The binder covers one face of a helix near the N-terminus of a DUF721 domain-containing protein from an Omnitrophica bacterium, and reaches a neighbouring loop. Leucines and aromatic residues run along this face, bordered by polar, mostly basic side chains.

Target sequence: MPDSFKESLHNLLQKLEKQKSQWERILNAWNRIGEKFKDYAHPALFRKGVLVIDVDDSNWLYFLNLKKKELLEELNKILTFPEIKEIRLRVR

The starting design, a 63-residue minibinder: DDDDDVEDLPELFEELKRMIKKSKDPEKFKDKLEEFREAVANGDYDKLEEILEEILEAVEDDD

Co-folded model of the target and the binder:
């Protein structure tokens, strides 16, 4: 029964709940440090250690690229898990 | 193992897709698989959970 469809569904639900919990932790950490840029930068998704942040325009993109390493370090200090390995910025 | 490497929603979709393709009746959940794909694109965790629970309930009802 370890490869049954039902058991696989239960495992998939557990993985989904883990990913949901990770996303919520990242959003909470962002809210704790994000006051100064929350109007122009928005976390969009997190996958494979990469946090993608949508930025309102290229001026804010340039500004955040200058701060990207500092931002990564601040978020990871708040987070016990997951570890953010990279921040990727995109204009949306 | 696979469990340590599944860190994002597109990988969950591919896993569900493989499970359904290998199941006894792949067409039974084709519509729900498509709904799951759309929810992954939207990042809608609540909808994703709902879809998986609906599939699980349908499988349990068949038993």
């Amino acid at each position: 029964m370890p490869d049954s469809f039902k058991e696989s569904l239960h495992n998939l639900l557990q993985k989904l709940e883990k990913q949901k919990s990770q996303w919520e932790r990242i959003l909470n950490a962002w809210n704790r440090i994000g006051e100064k840029f929350k109007d122009y930068a928005h976390p969009a998704l997190f996958r494979k250690g990469v946090l993608v942040i949508d930025v309102d325009d290229s001026n804010w993109l340039y500004f955040l690229n200058l701060k990207k390493k500092e931002l990564l370090e601040e978020l990871n200090k708040i987070l016990t898990f997951p570890e953010i390995k990279e921040i990727r910025l995109r204009v949306r | 193992d696979d469990d340590d490497d599944v860190e994002d929603l597109p990988e969950l979709f591919e896993e569900l897709k493989r499970m359904i393709k290998k199941s006894k009746d792949p067409e039974k959940f084709k519509d729900k698989l498509e709904e799951f794909r759309e929810a992954v694109a939207n990042g809608d965790y609540d909808k994703l959970e709902e879809i998986l629970e609906e599939i699980l309930e349908a499988v349990e009802d068949d038993d």

Binder helices 2 and 4 make most of the contacts. Each variant is compared with the template, the best design so far, and all substitutions are in the binder. Every structure and outcome here is computed, not measured.

## E7F/E49A

Loop residue E7 grazes target Q19 and K48, while E49 in helix 4 packs against target L16, pairs with K20 and lies near the like-charged E17. The variant scores level with the template, which stays. F7 leans on target K15, and A49 makes only faint contact. Losing a salt bridge may be offset by relieving a repulsion.

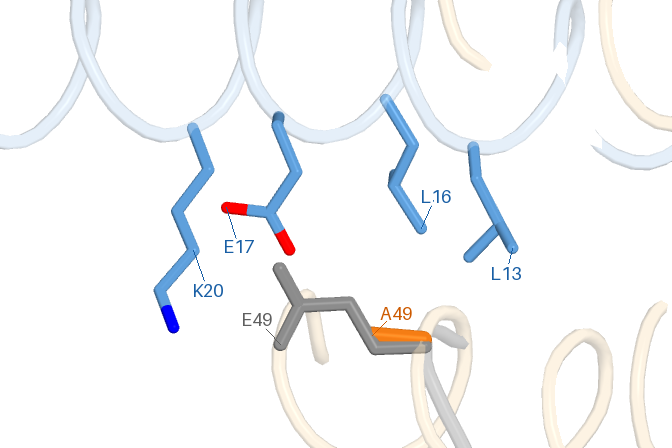
E49A beside target L13, L16, E17 and K20, with the old side chain gray, the new one orange and target residues blue. Throughout, dashed lines are the polar contacts of just the one model drawn; the discussion ignores those that don't recur across predictions.

## E15P/L16I

In helix 2, binder E15 and L16 both touch target L12, and E15 pairs with target K15. The result is a predicted loss. Both replacements still reach target L12, but that salt bridge goes, and binder L12 loses packing. Proline, lacking a backbone NH, probably disturbs the helix.

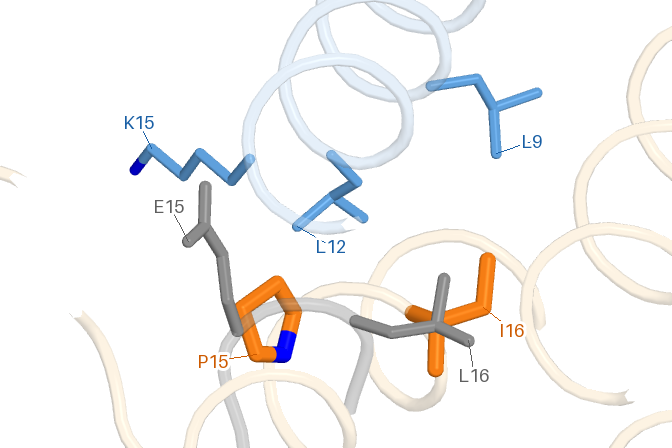
E15P/L16I with target L9, L12 and K15.

## V59I/E60A

Near the end of helix 4, V59 touches target F5 and K6, and E60 rests on K6. Predicted binding hardly changes. I59 keeps valine's partners and A60 has none, suggesting that the glutamate's contact is dispensable.

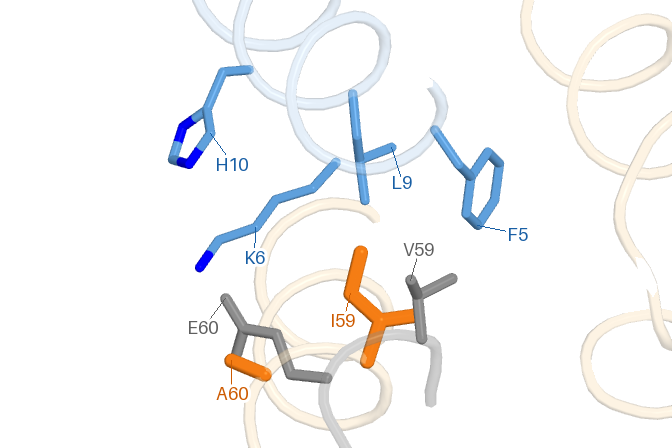
V59I/E60A with target F5, K6, L9 and H10.

## L52V/L56V

Also in helix 4, L52 packs against target L12 and L13, and L56 against target K6, L9 and H10. The variant scores alongside the template. V52 keeps both partners and V56 only L9, so smaller side chains seem adequate if they still meet the target's leucines.

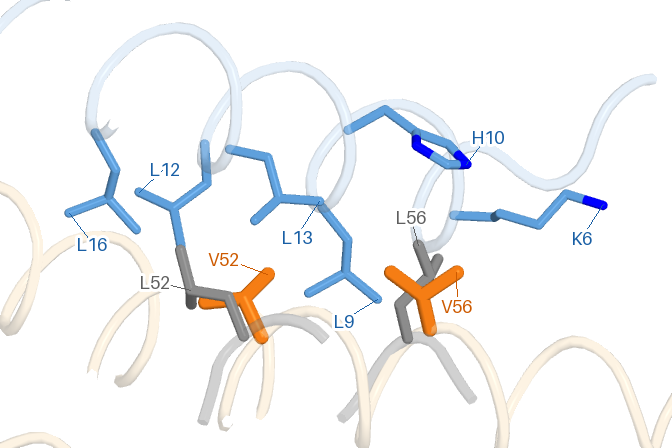
L52V/L56V with target K6, L9, H10, L12 and L13.

## F29L/E49N/L52Y

F29 in helix 3 skims target F5, E49 meets target L16 and K20, and L52 sits on target L12 and L13. A large predicted loss follows, with no reliable binding arrangement. Tyrosine may be too bulky and polar for a site that accepts valine, though the other substitutions could contribute.

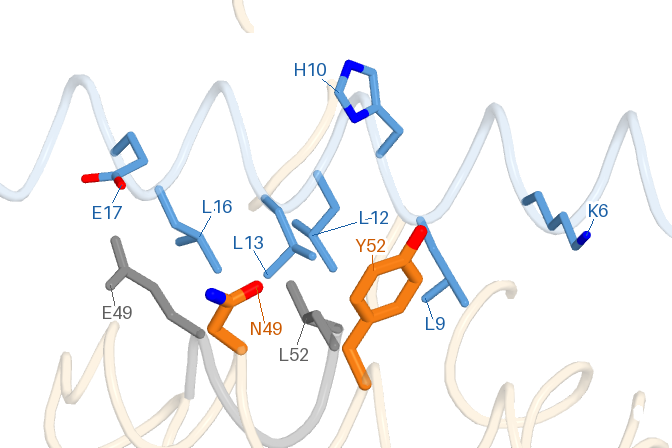
L52Y and E49N with target L9, L12, L13, L16 and E17.

## E11N/I55P

E11 in helix 2 pairs with target K48, and I55 in helix 4 covers target F5 and L9. This variant scores below the template. N11 has no lasting contact and P55 only brushes L9. The missing charge pair, thinner packing and a proline-strained helix are all plausible causes.

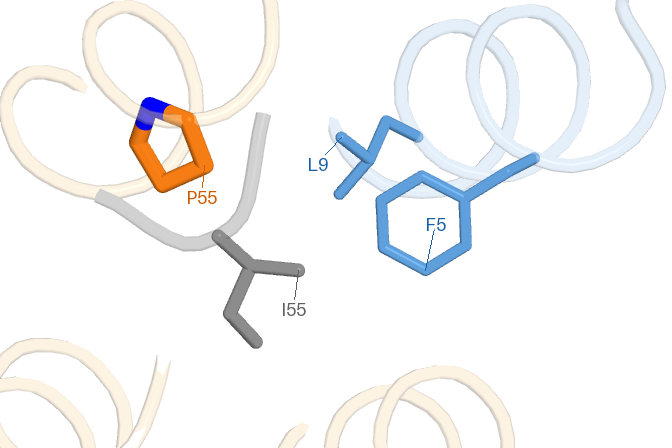
I55P with target F5 and L9.

## E15F/Y45V

E15 touches target L12 and pairs with K15, while Y45 in helix 4 spans target L16, Q19, K20 and W23. The predicted loss is large, and the binder cannot be placed with confidence. Valine is probably too short to span that patch, and phenylalanine cannot form E15's salt bridge.

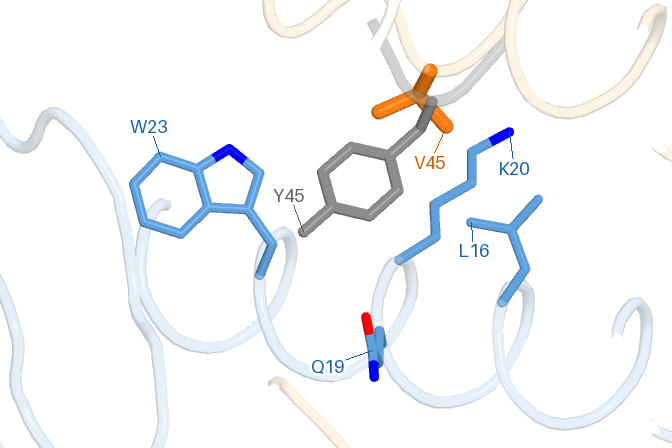
Y45V laid onto the earlier design's pose, with target L16, Q19, K20 and W23.

## E15Y/M19V/Y45E

Here the same two positions change together with M19, which lies against target F5, S8 and L9 from helix 2. The variant scores far below the template and yields no dependable complex. Glutamate likely suits the nonpolar patch by target L16 and W23 poorly, but lost methionine reach or the missing E15 charge could matter too.

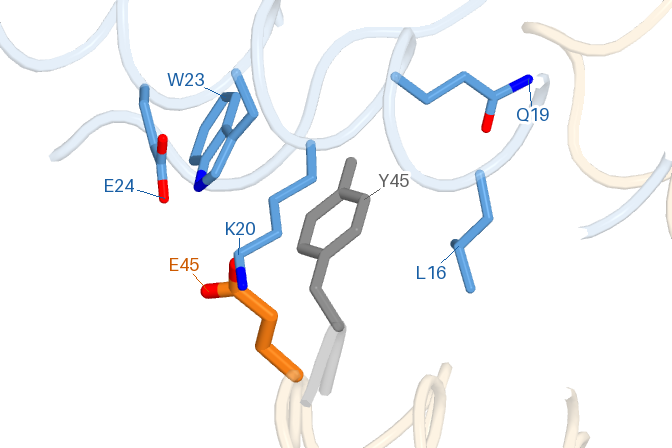
Y45E laid onto the earlier design's pose, with target L16, Q19, K20 and W23.

## L12A/L16Q

Binder L12 packs against target L12, K15 and L16, and binder L16 against target L12. A large predicted loss results, leaving the binding geometry uncertain. Shortening one leucine and making the other polar probably strips nonpolar cover from the middle of the target helix.

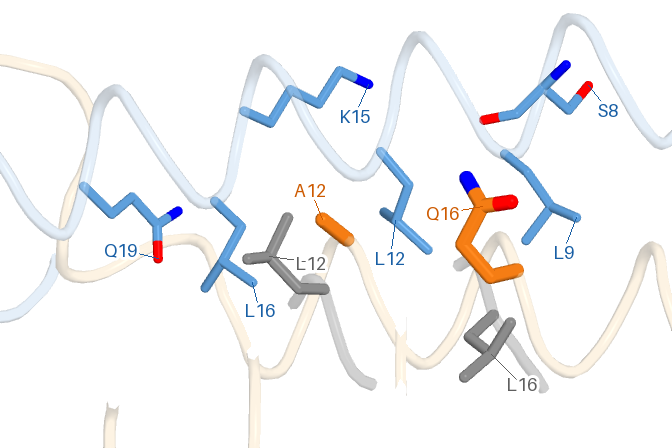
L12A/L16Q laid onto the earlier design's pose, with target L9, L12, K15 and L16.

## E7L/P26E

E7 lies loosely by target Q19 and K48, and P26 in helix 3 has no stable target contact. The variant scores about even with the template. L7 packs against target K15 and makes a backbone hydrogen bond to Q19, while E26 stays clear. These peripheral contacts apparently add little.

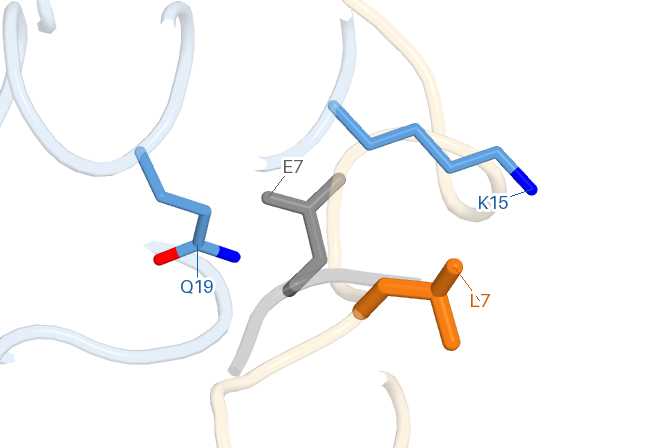
E7L, with the old binder laid onto the new pose, beside target K15 and Q19.

## E7K/Y45F

The loosely engaged E7 reverses charge, and Y45, on target L16, Q19, K20 and W23, loses its hydroxyl. There is no clear predicted gain or loss. K7 only grazes target Q19, and F45 retains all of tyrosine's partners, suggesting that the ring does the packing.

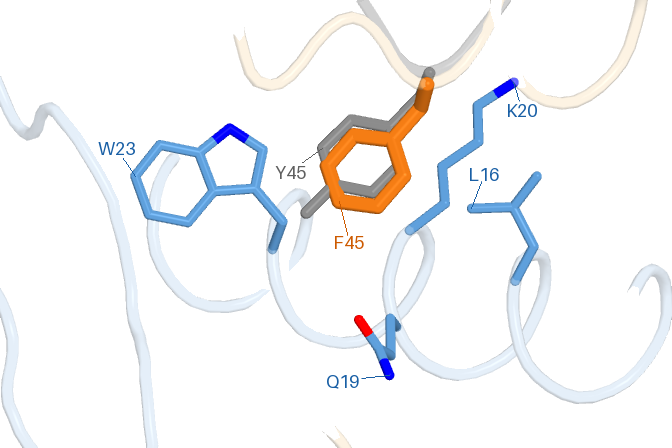
Y45F with target L16, Q19, K20 and W23.

## Y45L/E49V/L56I

All three sites lie along helix 4: Y45 by target W23, E49 by target L16 and K20, and L56 by target K6, L9 and H10. Predicted binding holds steady, and the starting design remains the template. L45 keeps target K20 and W23, V49 touches L16, and I56 trades K6 for L13. A sizeable aliphatic residue can apparently stand in for the ring.

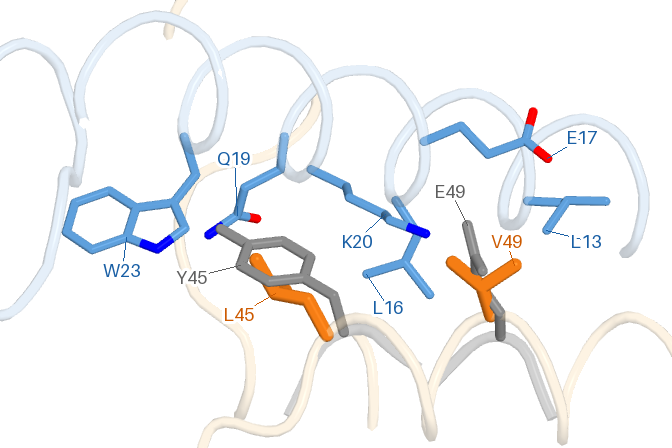
Y45L and E49V with target L16, E17, K20 and W23.

## G43F/E49I

Loop residue G43 has no settled target contact, whereas E49 lies among target L16, E17 and K20. The variant scores above the template and replaces it. F43 reaches L45 on a target strand, and I49 packs against target L16 without repelling E17. Alanine and valine at 49 appeared in level variants, so the new ring may be what helps, though neither substitution is tested alone.

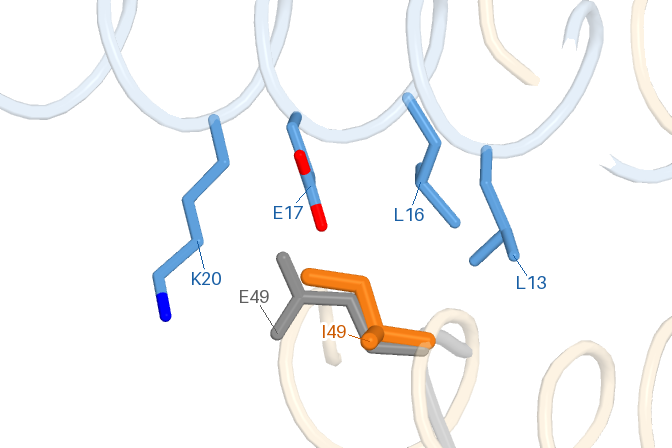
E49I with target L13, L16, E17 and K20.

## P10M/L16F/D46I

In helix 2, P10 skims target R47 and L16 touches target L12, while D46 in helix 4 pairs with target K20. The outcome is a predicted loss. M10 makes no lasting contact, F16 still meets target L12, and I46 only brushes K20. Binder E7 also loses its links to target K15 and Q19. With E49 already gone, removing the remaining salt bridge to K20 may be costly.

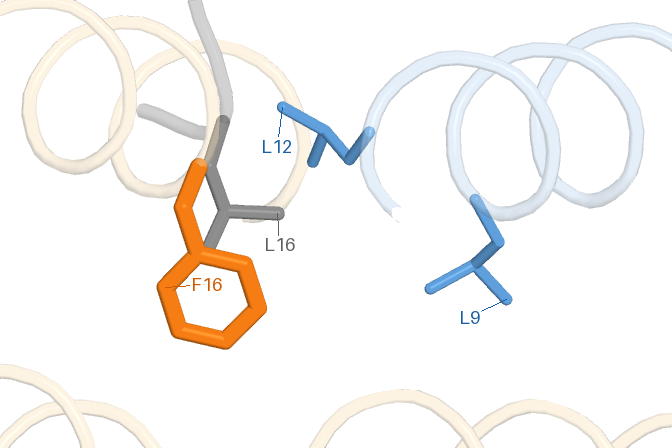
L16F with target L9 and L12.

## D5Q/Y45F

D5 in helix 1 grazes target K18, and Y45 covers target L16, Q19, K20 and W23. This pair gives a predicted gain and is carried forward. Q5 leaves the interface and F45 keeps the same partners, while F43 adds target F46 and L52 adds target L16. Packing may have tightened, but Y45F earlier appeared in a level variant, so the credit is uncertain.

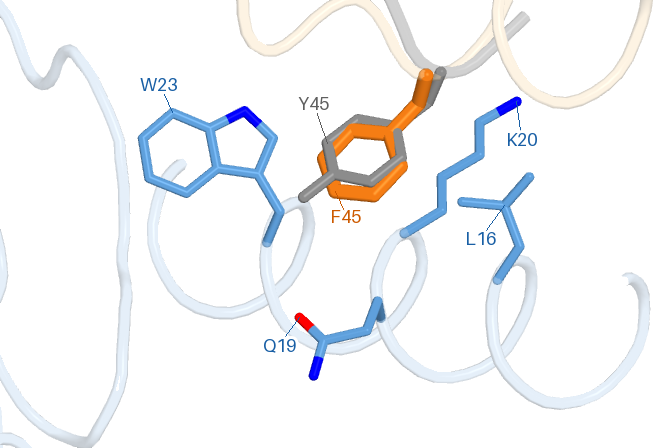
Y45F with target L16, Q19, K20 and W23.

## I49L/I55E

I49 rests on target L16, and I55 on target F5 and L9. The variant scores below the template. L49 adds target E17 and K20, E55 keeps only L9, and binder E7 loses target K15. A carboxylate probably fits this nonpolar site badly, and like proline it gives up the contact with F5.

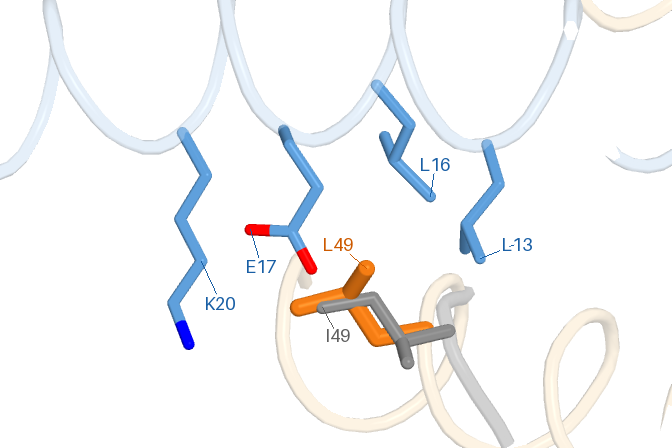
I49L with target L13, L16, E17 and K20.

## V6D/E7R/L12R

V6 in helix 1 and E7 both make backbone hydrogen bonds to target Q19, E7 also pairs with target K15, and binder L12 packs against target L12, K15 and L16. A predicted gain makes this variant the template. D6 only brushes target K48, R7 keeps its backbone bond, and binder D4 now pairs with K15. R12 retains leucine's partners and hydrogen-bonds to Q19, despite the like charge of K15 nearby. Arginine's long stem may preserve packing that alanine cannot, although no single substitution can be credited.

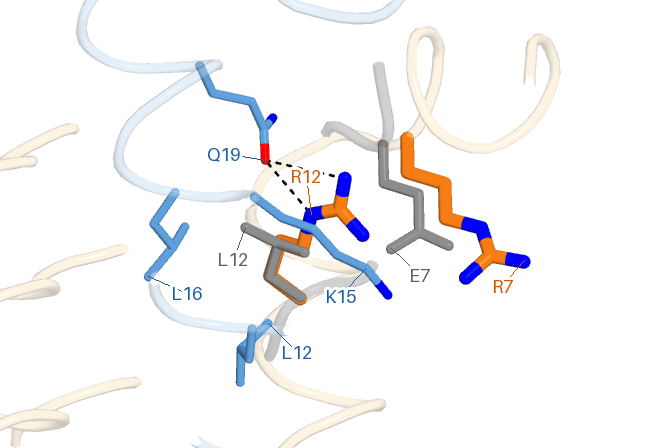
L12R and E7R with target L12, K15, L16 and Q19.

## What the predictions favor

The best design carries D5Q/V6D/E7R/L12R/G43F/Y45F/E49I. It scores far above the start, and its interface is predicted with confidence.

Final sequence: DDDDQDRDLPERFEELKRMIKKSKDPEKFKDKLEEFREAVANFDFDKLIEILEEILEAVEDDD

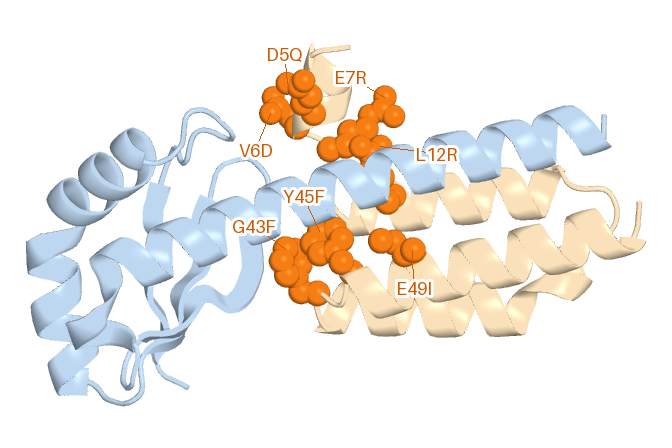
The final complex, with the target pale blue, the binder pale orange and side chains that differ from the start as orange spheres.

The predictions favor continuous nonpolar cover over target F5, L9, L12, L13 and L16, supplied chiefly by binder positions 12, 16, 19, 52, 55 and 56. Aliphatic residues suit these sites, with valine tolerated at 52 and 56 and arginine's long chain accepted at 12. Position 45 suits an aromatic ring or leucine against target K20 and W23. Phenylalanine at 43 extends the interface to target L45 and F46, and isoleucine fits at 49.

Around the rim, the best design places acidic residues opposite target K6, K15, K20, R47 and K48, while binder positions 7 and 60 tolerate change. The substitutions to avoid, all seen only in combination, are proline at 15 or 55, glutamate at 45 or 55, tyrosine at 52, aromatic residues at 15, and shrinking or polar changes such as L12A, L16Q and Y45V that would uncover the target's nonpolar face.